A binder for this site has to cover helices rich in leucine, valine and aromatic side chains while accommodating the charged residues at their edges. The target is a SMODS and SLOG-associating 2TM effector domain-containing protein from Bradyrhizobium. Every structure and binding effect here is a computed estimate that experiments would have to confirm.

Target sequence: MNQQRIFWDELVTSRRDARYVDLYLARTELIDRCLKGFIAIAASSSIAGWAIIKEYSFVWAAVVAGSQVLQVVKEYLPYKTRLRALTVLSQDLNAISLSAENHWYKVCTGTLYDDDIHDLRFDLKQRKLAALQKAFPSAGLPQNKKLEERAERETLDYFAIYTREET

The starting design, an 81-residue minibinder with two helices: SSEEERARKLRVIFVITVASPFFTLFTKVVNIVIDEELAIIDQSGGDDEKRRKLEEIREEVQILQETFDAQAEEEIRKALR

Co-folded model of the target and the binder:
């Protein structure tokens, strides 16, 4: 069993997972800002201050209905807490990925026994599991295929550059 | 009737440039949020009450969008008369 190759696969996976969480966090932040914007617009008198729309009762009814929908949605969606959890998870996974990259130097130069390489890989997996359980103790992070594909591409591009510079 | 024609043109402009894009974006964002939360519930395998409520909200949002689009289309049709 080639322990160097197995460790390399874990290194790539750790970066991909960190990159995925980074992308997911950014998307969640955008959604949160959109929801807050809709609530602010719905609560604003700016639509009512458009006096030129005096006979547009269907628009006002739709704004009221939409604001009622948003109030109910807010009850079921803990976005503030989720953003905090994602931020911590992003920090943890990026630290794990950096640690794995740092250990790769020792792994690739042959200064470690196979048992040492295995222990390092297991430690990284254990730290990742702990970080995921801390951030999402009851459910996992949802899978988003588009973000997973983007994280994979960005990770491969990163290690292509890293490999070129190493040689 | 000159004032009526002007008011009608302003209605069309408001619907096309402000109201329709607002509700389209609103619907898209709410559906994204609901679908994502439903995916989380599916991973955990529980919370049937939350699932049911979120699916109800998604249907209400769809009805809201369809109702608004129908009324907006009618106002545009009146303005082009």
């Amino acid at each position: 069993m080639n322990q160097q190759r197995i460790f390399w696969d874990e290194l790539v996976t750790s970066r991909r997972d960190a990159r995925y969480v980074d992308l997911y966090l950014a998307r969640t932040e955008l959604i949160d800002r959109c929801l807050k914007g809709f609530i602010a617009i719905a609560a604003s008198s700016s639509i009512a201050g458009w006096a030129i729309i005096k006979e547009y009762s269907f628009v006002w009814a739709a704004v009221v209905a939409g604001s009622q929908v948003l109030q109910v949605v807010k009850e079921y969606l803990p976005y503030k807490t989720r953003l905090r959890a994602l931020t911590v998870l992003s920090q943890d996974l990026n630290a794990i990925s950096l640690s794995a990259e740092n250990h790769w130097y020792k792994v690739c130069t042959g200064t470690l026994y196979d048992d040492d390489i295995h222990d390092l890989r297991f430690d990284l997996k254990q730290r990742k599991l702990a970080a995921l359980q801390k951030a999402f103790p009851s459910a996992g992070l949802p899978q988003n295929k588009k973000l997973e594909e983007r994280a994979e591409r960005e990770t491969l591009d990163y290690f292509a550059i890293y490999t070129r510079e190493e040689t | 009737s000159s004032e009526e024609e002007r008011a009608r043109k302003l209605r069309v402009i408001f619907v096309i440039t402000v109201a329709s894009p607002f509700f389209t974006l609103f619907t898209k964002v709410v559906n994204i949020v609901i679908d994502e939360e439903l995916a989380i519930i599916d991973q955990s395998g529980g919370d049937d009450e939350k699932r049911r409520k979120l699916e109800e909200i998604r249907e209400e949002v769809q009805i809201l969008q369809e109702t608004f689009d129908a009324q907006a289309e009618e106002e545009i049709r009146k303005a082009l008369r």

Each mutant is built on the current lead and compared with it. Its substitutions are kept only if it improves the prediction.

The binder's Glu37 touches the target's Leu77 and forms a salt bridge with Arg82, while binder Gln71 rests on target Phe58. Up, down, or flat: predicted binding after E37L+Q71V? Far down. No reliable bound structure emerges. Leucine cannot pair with arginine, a plausible cost, though Val71 may share the blame.

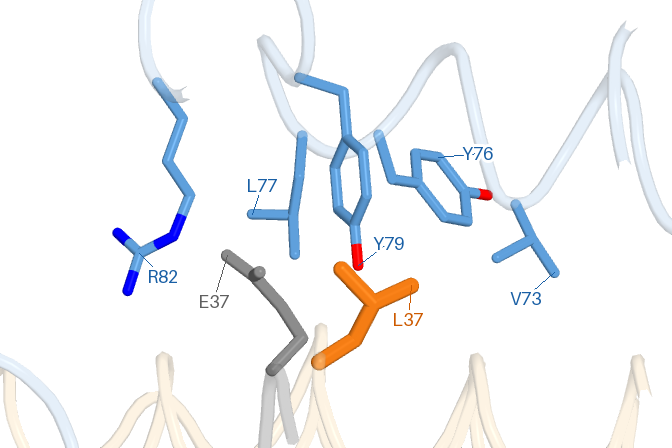
E37L near target Leu77 and Arg82, with the old side chain gray, the new one orange and target residues blue. In every panel, a dashed line is a polar contact in that particular model; only those that persist from model to model count as bonds in the text.

In the binder's first helix, Arg11 engages the target's Glu55 and Tyr56, Val29 its Leu35 and Phe38, Glu36 its Tyr24 and Arg27, and Ile40 its Pro142. True or false: R11F+V29L+E36W+I40P would boost predicted affinity? False; it falls sharply, and the binder's placement becomes uncertain. Lost salt bridges and a helix-disrupting proline are both suspects.

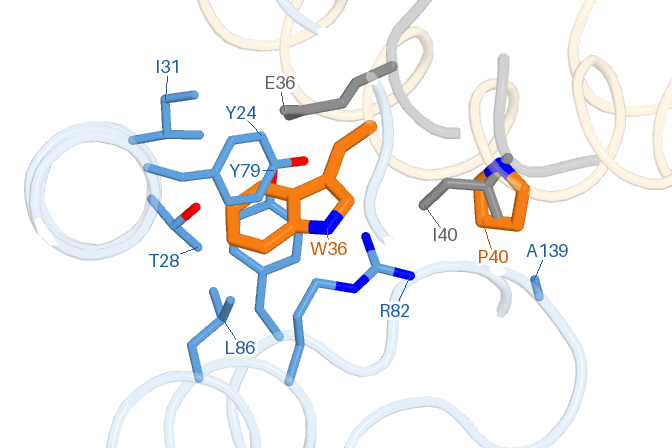
E36W and I40P laid onto the lead's pose, near target Tyr24, Tyr79 and Arg82.

Binder Val29 lies against the target's Leu35 and Phe38. How would V29M change the modelled interaction? It likely wouldn't. Methionine reaches target Cys34 instead, apparently trading one nonpolar contact for another.

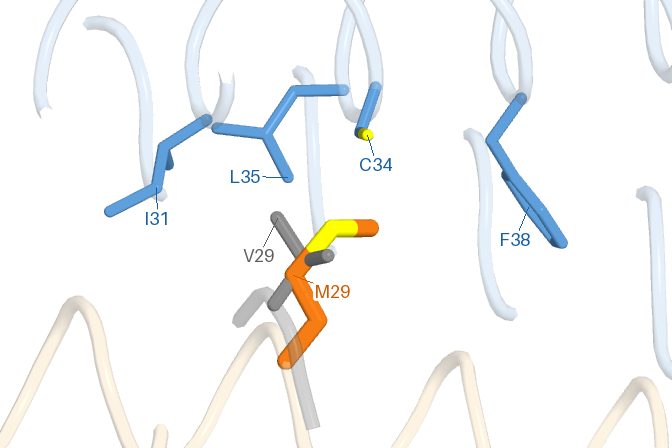
V29M beside target Cys34, Leu35 and Phe38.

The binder's Leu25 grazes target Phe38, and its Phe68, in the second helix, meets target Phe58. Is predicted binding up, down, or flat after L25K+F68I? Down. Lys25 stays marginal, while Ile68 touches the target's Phe58 and Ala62. A charge beside a greasy surface or the loss of an aromatic ring could be responsible.

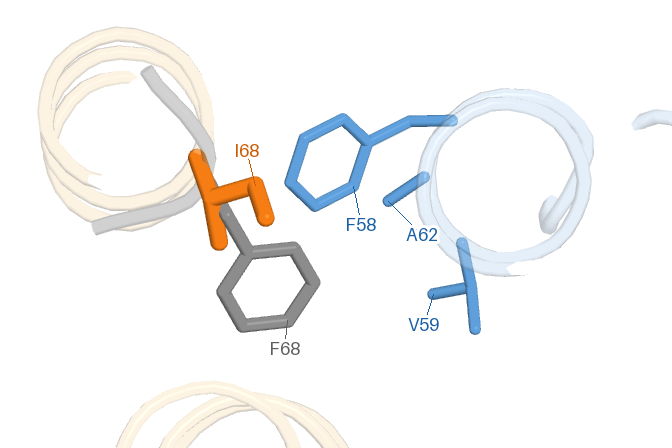
F68I with target Phe58, Val59 and Ala62.

Binder Leu25 only skims target Phe38, and binder Lys53 leans on target Tyr76. True or false: L25F+K53H would raise computed affinity? False; it stays about level. Phe25 finds target Cys34 and His53 keeps the tyrosine contact, for no net benefit.

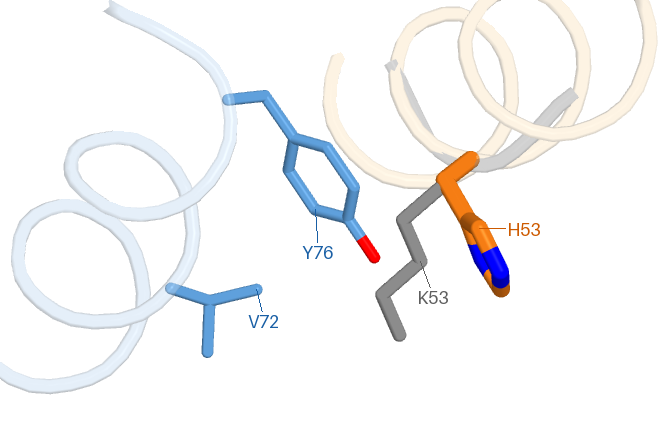
K53H next to target Val72 and Tyr76.

The binder's Leu25 and Val29 face the target's Leu35–Phe38 patch, while Phe68 and, faintly, Ala72 touch the target's Phe58. How would L25D+V29T+F68L+A72L change the predicted interaction? It would weaken it greatly, leaving no trustworthy complex. Aspartate is costly to strip of water against a nonpolar surface, but this mutant cannot single it out.

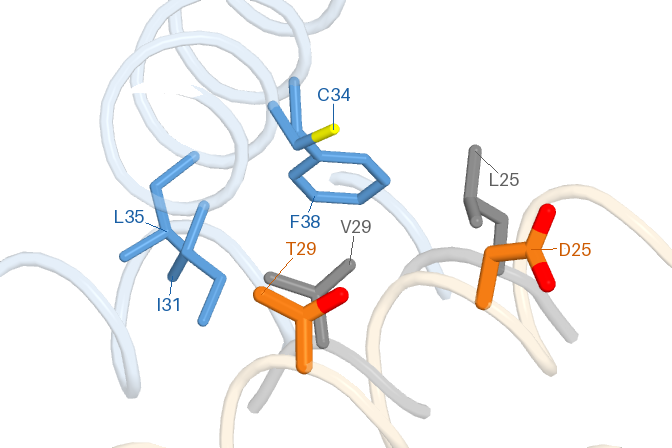
V29T and L25D near target Cys34, Leu35 and Phe38.

Binder Ile32 just brushes the target's Arg27 and Ile31. Up, down, or flat: expected binding after I32L? Flat. Leucine is equally peripheral, so the different branching probably matters little.

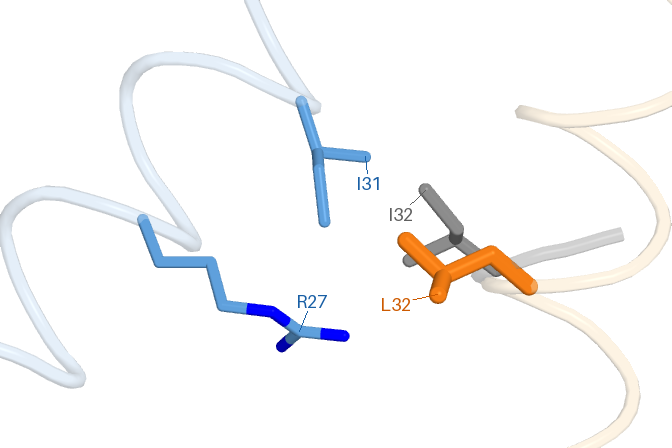
I32L alongside target Arg27 and Ile31.

Binder Leu25 has only a glancing contact with target Phe38, and binder Glu75 sits against target Phe58. True or false: L25F+E75M would boost predicted affinity? True, it goes up, and this mutant becomes the current lead. Phe25 meets target Cys34, while Met75 spans the target's Tyr56 and Phe58. Methionine may suit those rings better than a carboxylate does, and removes a negative charge near target Glu55. L25F brought no gain alongside K53H, which points toward Met75 without proving it.

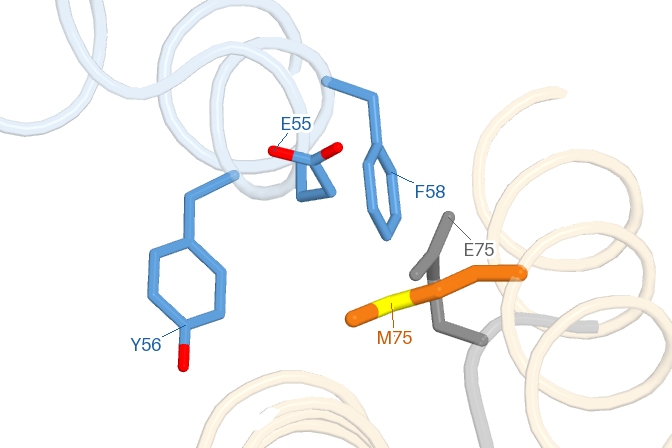
E75M beside target Glu55, Tyr56 and Phe58.

The binder's small Ala19 nestles against target Val59. How would A19K change the modelled interaction? It would weaken it severely, and no dependable docked structure remains. This lone substitution suggests that the spot cannot take a long, charged side chain.

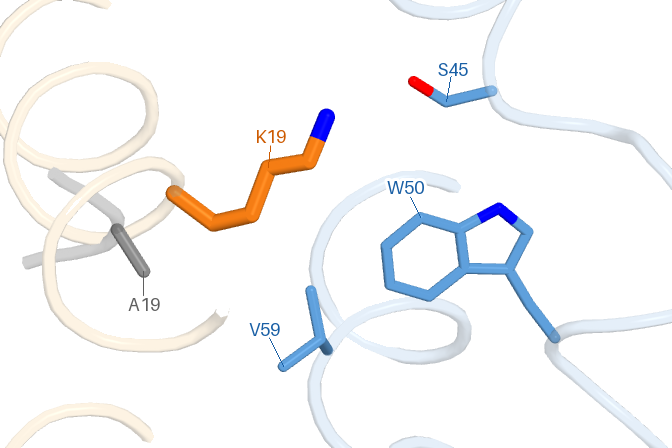
A19K among target Ser45, Trp50 and Val59.

Binder Val33 presses on target Leu77. Up, down, or flat: predicted binding after V33A? Up, so Ala33 joins the current lead. Alanine itself hardly reaches the target, but binder Val29 now meets target Cys34 and binder Ile34 meets target Val73, although binder Glu36 loses its hydrogen bond to target Tyr24. The smaller, helix-favoring residue may let its neighbors settle closer.

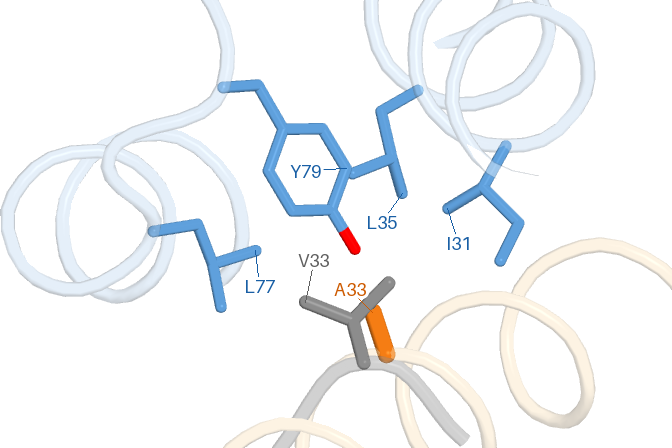
V33A facing target Ile31, Leu35, Leu77 and Tyr79.

Binder Val12 has no lasting partner, while Val29 touches the target's Cys34 and Leu35, Ile40 its Pro142, and Met75 its Phe58. True or false: V12I+V29T+I40F+M75K would increase computed affinity? True, it rises, and all four substitutions enter the current lead. Phe40 fits among the target's Tyr24, Arg82, Phe136, Leu141 and Pro142. Ile12 reaches target Glu55 and Tyr56, Thr29 retains target Leu35, and Lys75 lies along target Glu55 and Phe58. Filling a largely nonpolar pocket with a ring is an attractive explanation, though no substitution is tested alone.

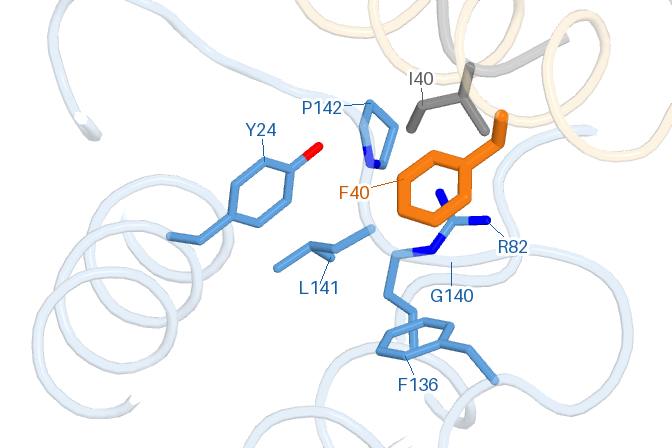
I40F amid target Tyr24, Arg82, Phe136, Leu141 and Pro142.

The binder's Thr29, Gln43, Lys53 and Gln71 contact the target's Leu35, Pro142, Tyr76 and Phe58, respectively. How would T29Y+Q43Y+K53N+Q71I change the predicted interaction? It would weaken it markedly. Tyr29 shifts to target Ile31 and Cys34, Tyr43 covers the target loop from Ala139 to Pro142, Asn53 hydrogen-bonds to target Tyr76, and Ile71 keeps target Phe58. These contacts do not explain the drop, though a tyrosine at 29 might crowd the helices.

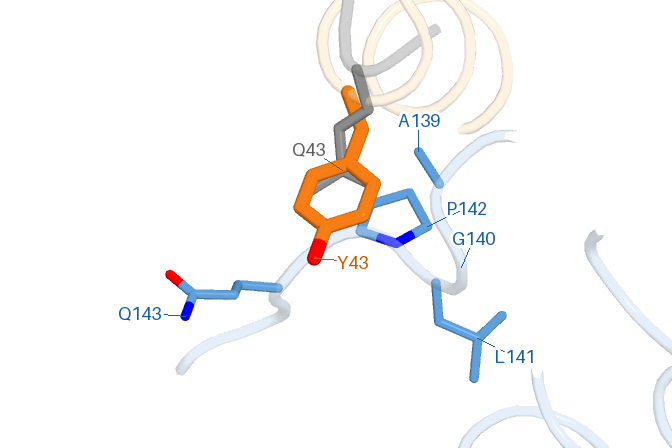
Q43Y along the target loop from Ala139 to Gln143.

Binder Leu64 rests on target Ala65. Up, down, or flat: modelled binding after L64Y? Down. Tyrosine hydrogen-bonds to the backbone of target Ala62 and also touches Ala65 and Gly66. However, binder Ile12, Phe68 and Ala72 lose contacts around target Tyr56 to Val59, so the larger ring may push the binder out of position.

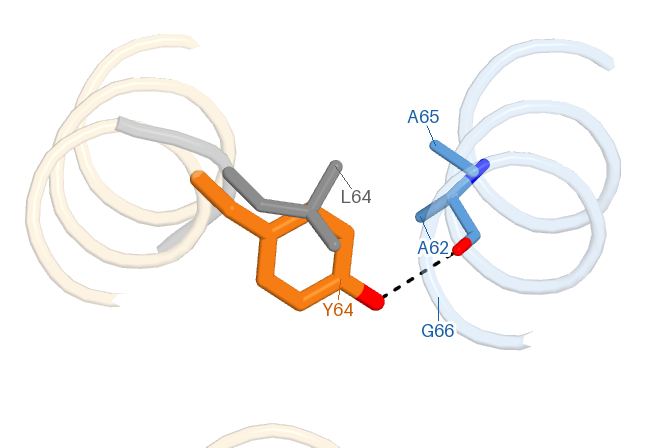
L64Y against target Ala62, Ala65 and Gly66.

Binder Ser2 makes no steady contact, and binder Gln43 touches target Pro142. True or false: S2P+Q43L would boost expected affinity? False; it holds about level. Pro2 stays clear of the target, while Leu43 extends over target Gly140 to Pro142. Covering more of this loop seems to earn little.

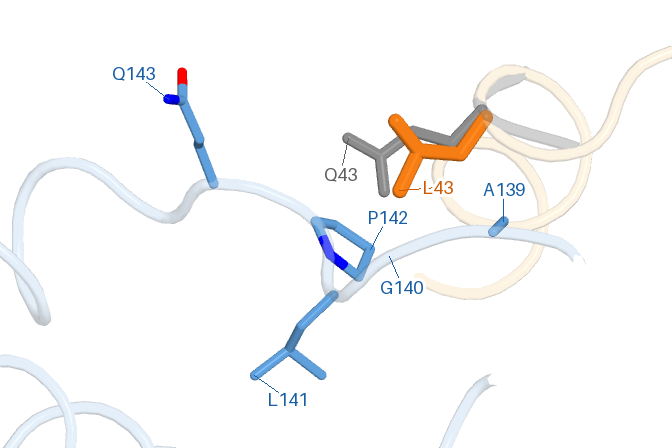
Q43L near target Gly140, Leu141 and Pro142.

Binder Glu36 lies on target Tyr24 and pairs with Arg27, while binder Gln43 meets target Pro142. How would E36D+Q43L change the computed interaction? Probably very little. The shorter Asp36 gives up the tyrosine but preserves the salt bridge, and Leu43 touches target Leu141 and Pro142. Charge may matter more than length at position 36.

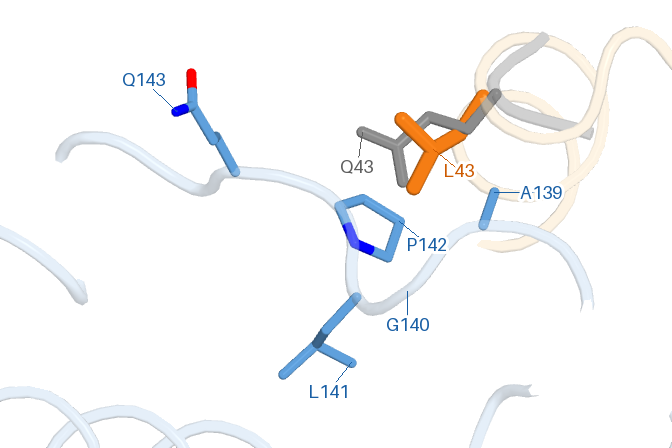
Q43L beside target Leu141 and Pro142.

Binder Phe25 touches the target's Cys34, Gln43 its Pro142, Ser44 (lightly) its Ser138 and Ala139, and Phe68 its Phe58, Val59 and Ala62. Up, down, or flat: predicted binding after F25L+Q43L+S44D+F68L? Down. Leu25 loses steady contact, Leu68 lets go of target Val59, Leu43 spreads along the target loop, and Asp44 stays marginal. Since mutants with Q43L were level before, the two lost rings are likelier causes, although Asp44 could contribute.

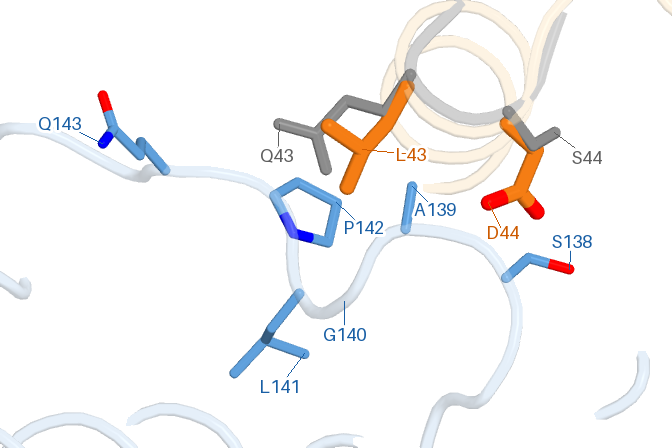
Q43L and S44D along the target loop from Ser138 to Gln143.

The best design overall differs from the start by V12I+L25F+V29T+V33A+I40F+E75K. It has a confidently modelled interface and is predicted to bind far better.

Its sequence: SSEEERARKLRIIFVITVASPFFTFFTKTVNIAIDEELAFIDQSGGDDEKRRKLEEIREEVQILQETFDAQAEEKIRKALR

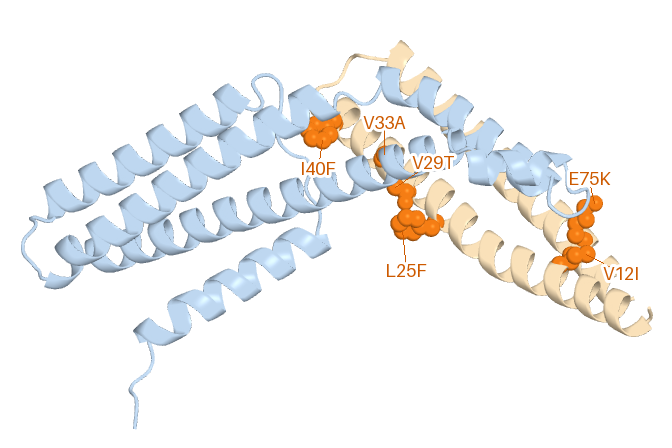
The final complex, with the target pale blue, the binder pale orange and side chains that differ from the start as orange spheres.

The predictions favor a nonpolar binder face with aromatic anchors: Phe40 in the pocket by target Tyr24 and Phe136, Phe68 against target Phe58, and Phe25 on target Cys34. Support for these comes from combined substitutions. Binder Phe26, never varied, covers target Phe38, Gly66 and Leu70. Small residues suit binder positions 19 and 33, and leucine is preferred to tyrosine at 64.

At the edges, the models favor acids at binder positions 36 and 37, opposite target Arg27 and Arg82. Near target Glu55 and Tyr56, the best design places Arg8, Ile12 and Lys75, with methionine or lysine apparently suiting position 75 better than glutamate. Binder positions 32 and 43 tolerate leucine.

The predictions argue against lysine at 19 and, less directly, against charge at 25, tyrosine at 29, proline at 40 and branched nonpolar replacements for Gln71. Extra contacts at one position can come at the expense of the fit elsewhere, so judge each substitution across the whole interface.